Edits to a minibinder against bacterial Archease

The target is bacterial Archease, with the sequence: MAGQKRSARGSLVNFRFLEHTADMGLEVTGATLEDLFLHAAEGLRKMILGEIPAGSPDREERITLAGEDVEELLVTWLNELLFLFETRRFVPLTFGIKRIGREELTALVGGTTFAEGRFRVLREVKAVTYHLLTVEKKNRGWRARLYVDL

The starting minibinder has the sequence: SEAEERAVIRLLLKHMIRFAEQALAGRADEDSLKDLKNAGRQFKRAGVKDAKEVAAVYDELVEGFGRLSLADYAEILAFLERELREVEEADRRD

Backbone model:
Amino acid sequence: MAGQKRSARGSLVNFRFLEHTADMGLEVTGATLEDLFLHAAEGLRKMILGEIPAGSPDREERITLAGEDVEELLVTWLNELLFLFETRRFVPLTFGIKRIGREELTALVGGTTFAEGRFRVLREVKAVTYHLLTVEKKNRGWRARLYVDL
Amino acid sequence: SEAEERAVIRLLLKHMIRFAEQALAGRADEDSLKDLKNAGRQFKRAGVKDAKEVAAVYDELVEGFGRLSLADYAEILAFLERELREVEEADRRD
């Protein structure tokens, strides 16, 4: 891929800047840990697909995850959804979290298969990363901040 | 299916390429390694049968973190890019 641009005062024909991956973040809140994870998944879906059409699930994916702490669990949860989207064309519609703690999660995610014309990829999210990741329990709920590679 | 297995291989290749590029730019750190390991766990859980060479390079990147030279990363990156092209070519034939 050719570089994108150079300073307006520099030479324009002998080189150009390459496009850098821009950080994009998501801040999420939830009254419970379950809500936090649900809202994070909805935020990631919106980041990738924008608004999605209404529809009933015709597929289901079971997700069982473990992590050392809630931060790892959250990143693993979101990357699993991204993995299913990328490898199985799975668009999540409903998030049935069956069990969640600080170190493990079990969910049944209802969804449908990605189809051009029904869905559009607004942003190609390559990964949910550990960069500047925070998960905090606040007065009456949870807050997380996370960043993705585009 | 074969298409699903290729998608899994493609995803791991992209994560490894990203990691090698970060390393060549001097930006690979422990968080970069954690991100790569997550992709590796997803790959292994998927149970792809015919990916020995890709899996071996994944192991080399993980085990070699902190010890591989810039020349090593450049060589690995060239290999990964060839593998990605082969996977993408196979997708077009299907």
């Amino acid at each position: 891929m050719a570089g994108q641009k150079r300073s307006a005062r520099g030479s324009l024909v002998n080189f150009r800047f390459l496009e850098h991956t821009a950080d994009m973040g998501l801040e999420v809140t939830g009254a419970t840990l379950e809500d936090l994870f649900l809202h994070a998944a909805e935020g990631l879906r919106k980041m990738i697909l924008g608004e999605i059409p209404a529809g009933s699930p015709d597929r289901e994916e079971r997700i069982t995850l473990a992590g050392e702490d809630v931060e790892e669990l959250l990143v693993t949860w979101l990357n699993e959804l991204l993995f299913l989207f990328e490898t199985r064309r799975f668009v999540p519609l409903t998030f049935g979290i069956k069990r969640i703690g600080r170190e493990e999660l079990t969910a049944l995610v209802g969804g449908t298969t990605f189809a051009e014309g029904r869905f559009r990829v607004l942003r190609e999210v390559k990964a949910v990363t550990y960069h500047l990741l925070t998960v905090e329990k606040k007065n009456r709920g949870w807050r997380a901040r996370l960043y993705v590679d585009l | 299916s074969e298409a699903e297995e290729r998608a899994v291989i493609r995803l791991l290749l992209k994560h490894m390429i990203r990691f090698a590029e970060q390393a060549l730019a001097g930006r690979a750190d422990e968080d970069s390694l954690k991100d790569l390991k997550n992709a590796g766990r997803q790959f292994k859980r998927a149970g792809v049968k015919d990916a020995k060479e890709v899996a071996a390079v994944y192991d080399e990147l993980v085990e070699g973190f902190g010890r591989l030279s810039l020349a090593d990363y450049a060589e690995i990156l060239a290999f990964l890019e060839r593998e990605l092209r082969e996977v993408e070519e196979a997708d077009r034939r299907d």

All structures are modelled, and every effect on binding is a computational judgement of the predicted interface, not a measurement.

Round 1 applies A7G+D31N to the starting design, the initial template, and the variant ranks lower. Binder Ala7, in the first helix, rests against target Thr87, which glycine only grazes. In the second helix, Asn31 lies against target Tyr130 much as Asp31 does. Losing a methyl group and placing glycine in a helix could explain the drop, but neither edit is tested alone.

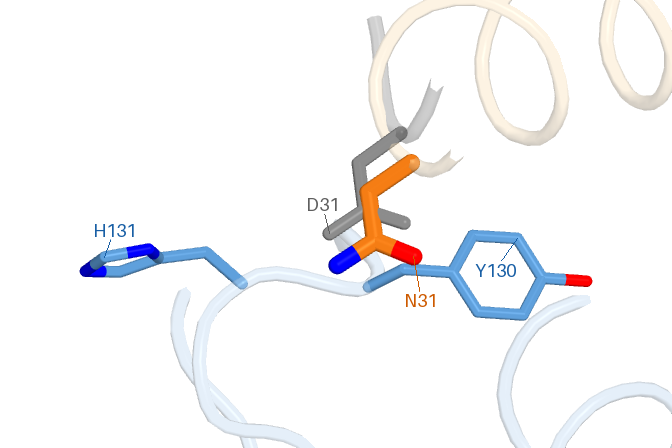
D31N beside target Tyr130 and His131, with the old side chain gray, the new one orange and target residues blue. These views use one predicted model apiece and draw its polar contacts as dashes; some don't hold up in repeat predictions, and the text doesn't count them.

In round 2, D29N+D35E is predicted to strengthen binding greatly. Binder position 29, in a loop, makes no lasting target contact with either residue. Asp35, in the second helix, meets target Thr129 and hydrogen bonds to the Tyr130 backbone; Glu35 keeps both interactions and also lies against Tyr130. Its extra methylene plausibly improves the fit, although D29N may contribute indirectly. Both edits enter the template.

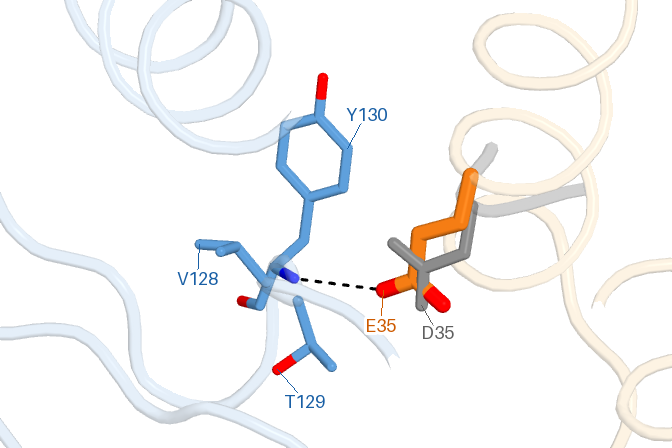
D35E with target Val128, Thr129 and Tyr130.

Round 3 makes N38S, which scores far below the template. Binder Asn38, in the second helix, only brushes target Thr76 and Asn79, and the shorter serine loses steady contact altogether. So faint a contact does not readily explain so large a loss.

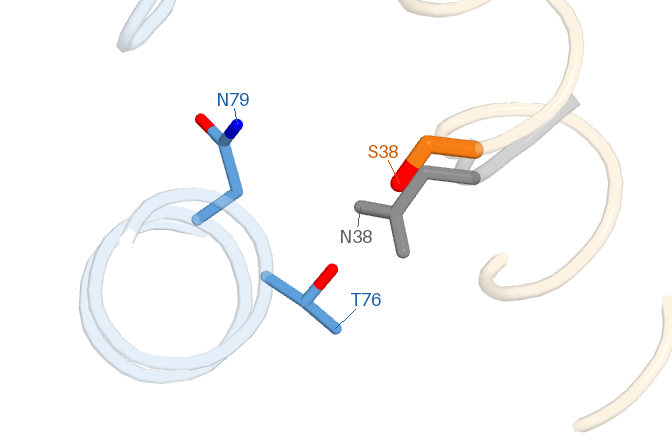
N38S with target Thr76 and Asn79.

With E4S+E35S in round 4, predicted affinity decreases sharply. Binder Glu4, early in the first helix, is only lightly in touch with target Thr87 and Arg88 in this template, and Ser4 engages neither. Ser35 merely skims target Thr129 and Tyr130 and lacks the backbone hydrogen bond of Glu35. The shortened reach at 35 is the likelier cause, though the edits are not separated.

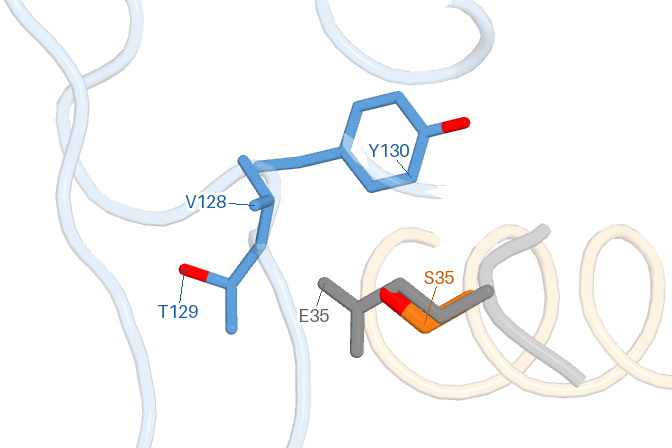
E35S with target Val128, Thr129 and Tyr130.

Round 5, K34N+Q42E, comes out far behind in the prediction. In the template's second helix, Lys34 leans on target Tyr130, while Gln42 hydrogen bonds to the backbone of target Asn79 and sits against Phe83. The variant cannot be placed reliably, so its contacts are unknown. Glutamate lacks glutamine's donor group and would bring negative charge near target Glu80, but shortening Lys34 could also matter.

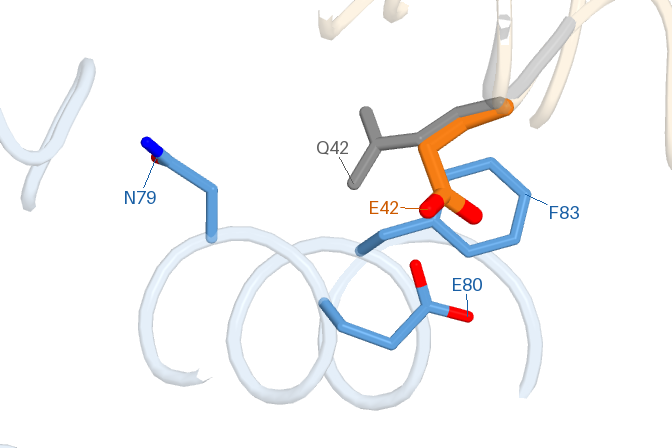
Q42E with target Asn79, Glu80 and Phe83, the variant overlaid on the earlier design's pose.

In round 6, D31G ranks higher and joins the template. Binder Asp31 presses against target Tyr130, whereas glycine hardly reaches it. Less contact does not itself explain a gain; one possibility is that removing the side chain lets nearby binder residues settle better around the ring.

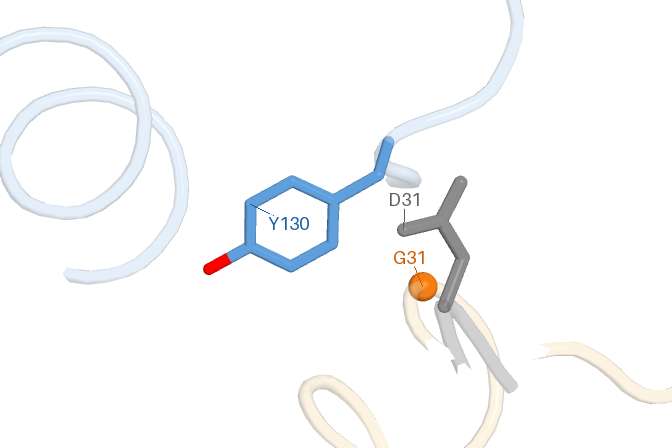
D31G beside target Tyr130.

Round 7 introduces E35Y, which is predicted to weaken binding substantially. Binder Tyr35 contacts target Asn79 and Ala127 instead of Thr129 and Tyr130, giving up the backbone hydrogen bond. The distant salt bridge from binder Glu4 to target Arg88 also disappears. The ring appears unable to replace a flexible carboxylate that accepts a hydrogen bond from the target loop.

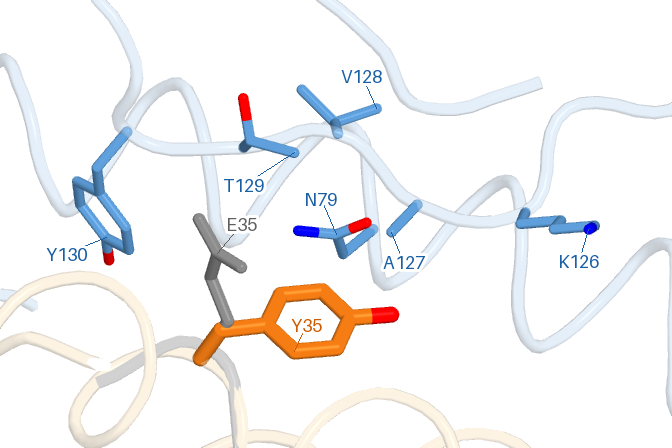
E35Y with target Asn79, Ala127, Thr129, Tyr130 and neighbouring residues.

Q22H, in round 8, leaves predicted affinity essentially unchanged and is not kept. Binder Gln22, in the first helix, makes glancing contact with target Asp149, and histidine forms a hydrogen bond to it. That bond may only repay the cost of displacing water from the two polar groups.

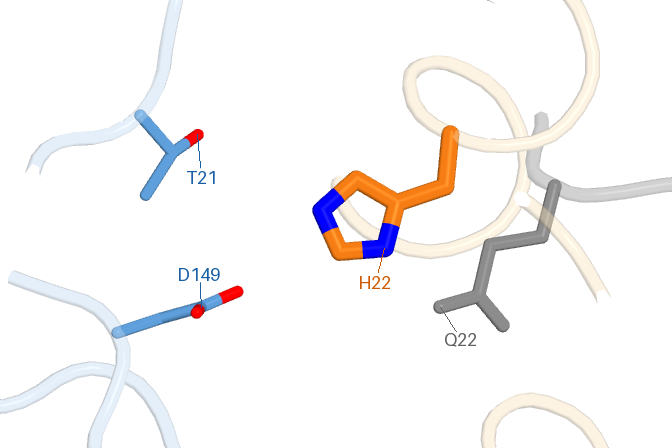
Q22H with target Thr21 and Asp149.

Round 9 combines A7E+R45K and scores below the template. Binder Glu7 retains alanine's contact with target Thr87. In the second helix, Arg45 forms a salt bridge with target Glu80, whereas Lys45 only grazes target Thr64. Binder Arg41 picks up a bridge to Glu80, and binder Leu11 loses touch with Thr87. Arginine's longer, forked side chain may suit position 45 better, but Glu7, near target Glu86, could share the blame.

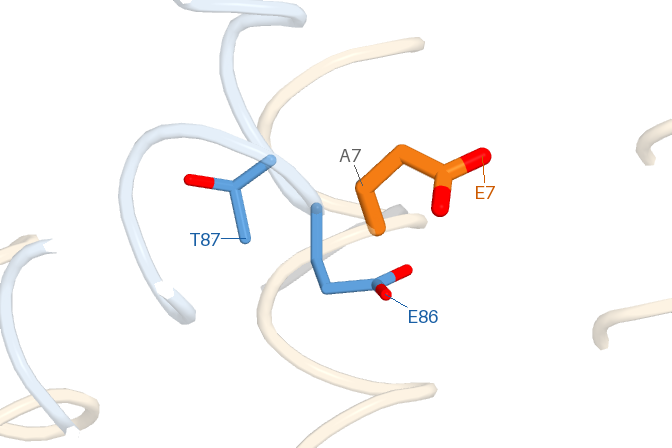
A7E with target Glu86 and Thr87.

In round 10, N38Y ranks much lower. Binder Tyr38 turns asparagine's light contact with target Thr76 and Asn79 into firm packing and hydrogen bonds to target Glu80, while binder Lys34 gains a salt bridge to target Glu72. These additions do not account for the result. Since serine also fares badly, the site may need asparagine's particular size and polarity.

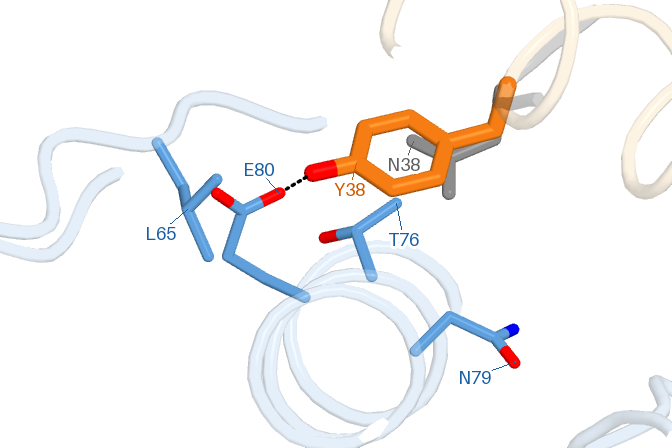
N38Y with target Leu65, Thr76, Asn79 and Glu80.

Round 11 tests G31L+K34L, and predicted affinity decreases markedly. Both binder leucines lie against target Tyr130, but Leu34 lacks the contact that Lys34 makes with target Glu72. In the binder's first helix, Glu4 loses its bridge to target Arg88 and Leu11 its contact with Thr87. Added bulk at 31, lost charge at 34, or both may shift the binder.

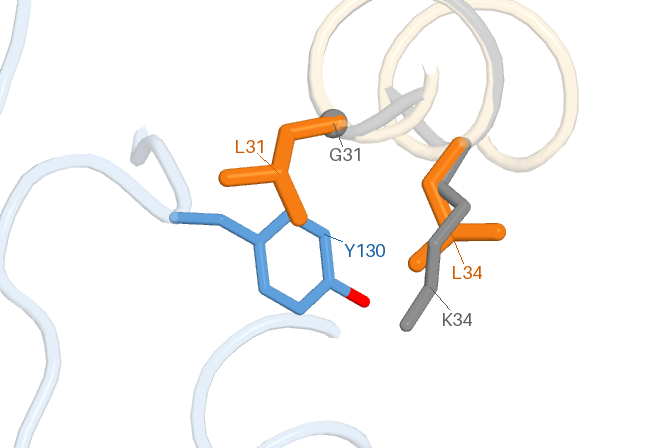
G31L+K34L around target Tyr130, the old binder overlaid on the new pose.

G31L+K34Y, in round 12, also falls far behind in the prediction. The binder's light Gly31 contact with target Tyr130 and its Lys34 contacts with Glu72 and Tyr130 give way to a placement too uncertain to interpret. Crowding is again plausible, but this round and the previous one both add Leu31 and remove Lys34, so the cause remains open.

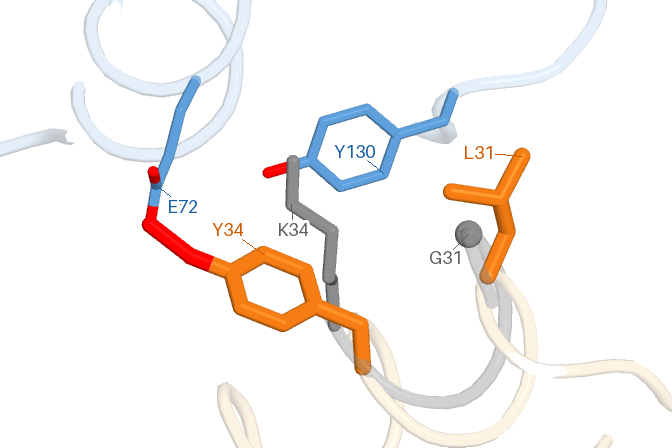
G31L+K34Y with target Glu72 and Tyr130.

Round 13 makes E4A, which ranks about level with the template and is not adopted. Binder Glu4 lies against target Arg88 and forms a salt bridge with it; alanine has no persistent contact. The bridge therefore seems dispensable, which supports E35S as the main liability in round 4.

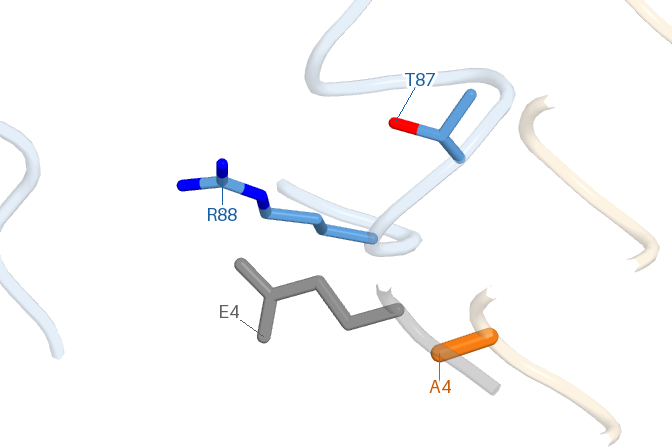
E4A with target Thr87 and Arg88.

In round 14, N38T+Q42S scores far below the template. Binder Thr38 sits more firmly against target Thr76 but no longer reaches Asn79. Ser42 preserves glutamine's hydrogen bond to target Glu80 and its contact with Phe83, yet loses the bond to the Asn79 backbone. Binder Glu4 also loses its bridge to target Arg88. Disengaging from Asn79 may be costly, though either edit could be responsible.

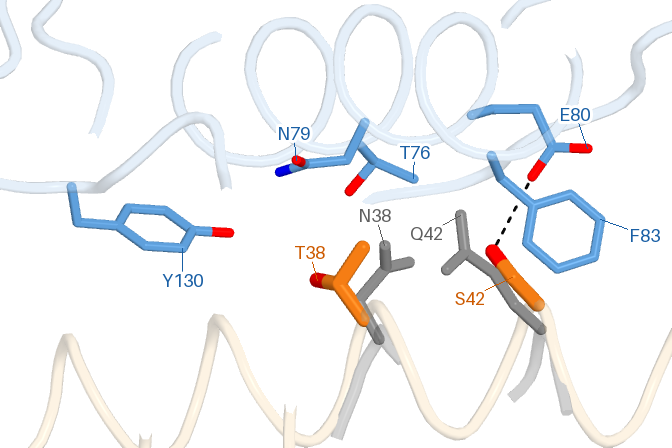
N38T+Q42S with target Thr76, Asn79, Glu80, Phe83 and Tyr130.

Round 15, L11Y, comes out ahead in the prediction and is kept. In the binder's first helix, both leucine and tyrosine nestle against target Phe83, Glu86 and Thr87. With the partners unchanged, the broader aromatic ring presumably covers this patch more fully.

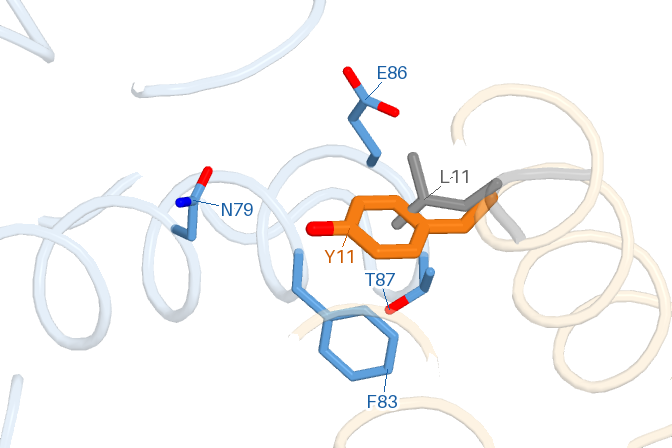
L11Y with target Asn79, Phe83, Glu86 and Thr87.

The best design overall carries L11Y+D29N+D31G+D35E, ranks far above the starting design and has a confidently predicted interface. Its sequence is: SEAEERAVIRYLLKHMIRFAEQALAGRANEGSLKELKNAGRQFKRAGVKDAKEVAAVYDELVEGFGRLSLADYAEILAFLERELREVEEADRRD

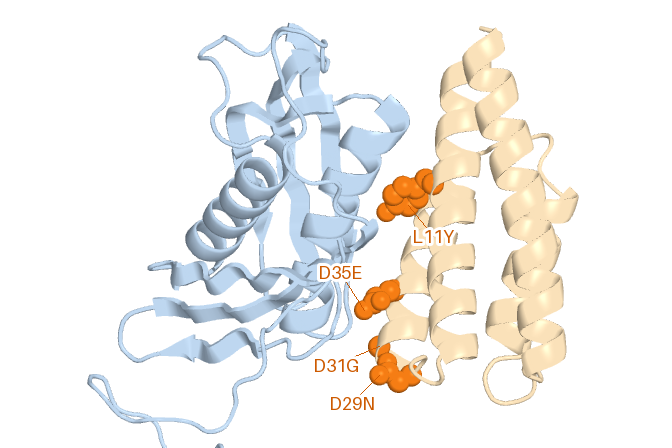
The final complex, with the target pale blue, the binder pale orange and side chains that differ from the start as orange spheres.

Against this target, the predictions favor a binder that covers the Phe83 and Thr87 patch, using tyrosine at 11 alongside the small nonpolar Ala7 and Val8. At the target's Thr129 and Tyr130 loop, they favor glutamate at binder position 35, accepting a backbone hydrogen bond, and glycine at 31. Binder Asn38 is preferred over every replacement tried, and Lys34 and Gln42 appear worth keeping, although each is changed only in combination.

In the final model, binder Lys14, Arg18, Arg41 and Arg45 pair with target Glu124, Asp149, Glu72 and Glu80, respectively, suggesting a preference for positive side chains there; only Arg45 is edited, and never alone. Polar contacts from binder positions 4 and 22 add little predicted benefit. The predictions disfavor tyrosine at 35 or 38, serine at 38 and probably 35, and bulky residues placed together at 31 and 34, even where these create new contacts.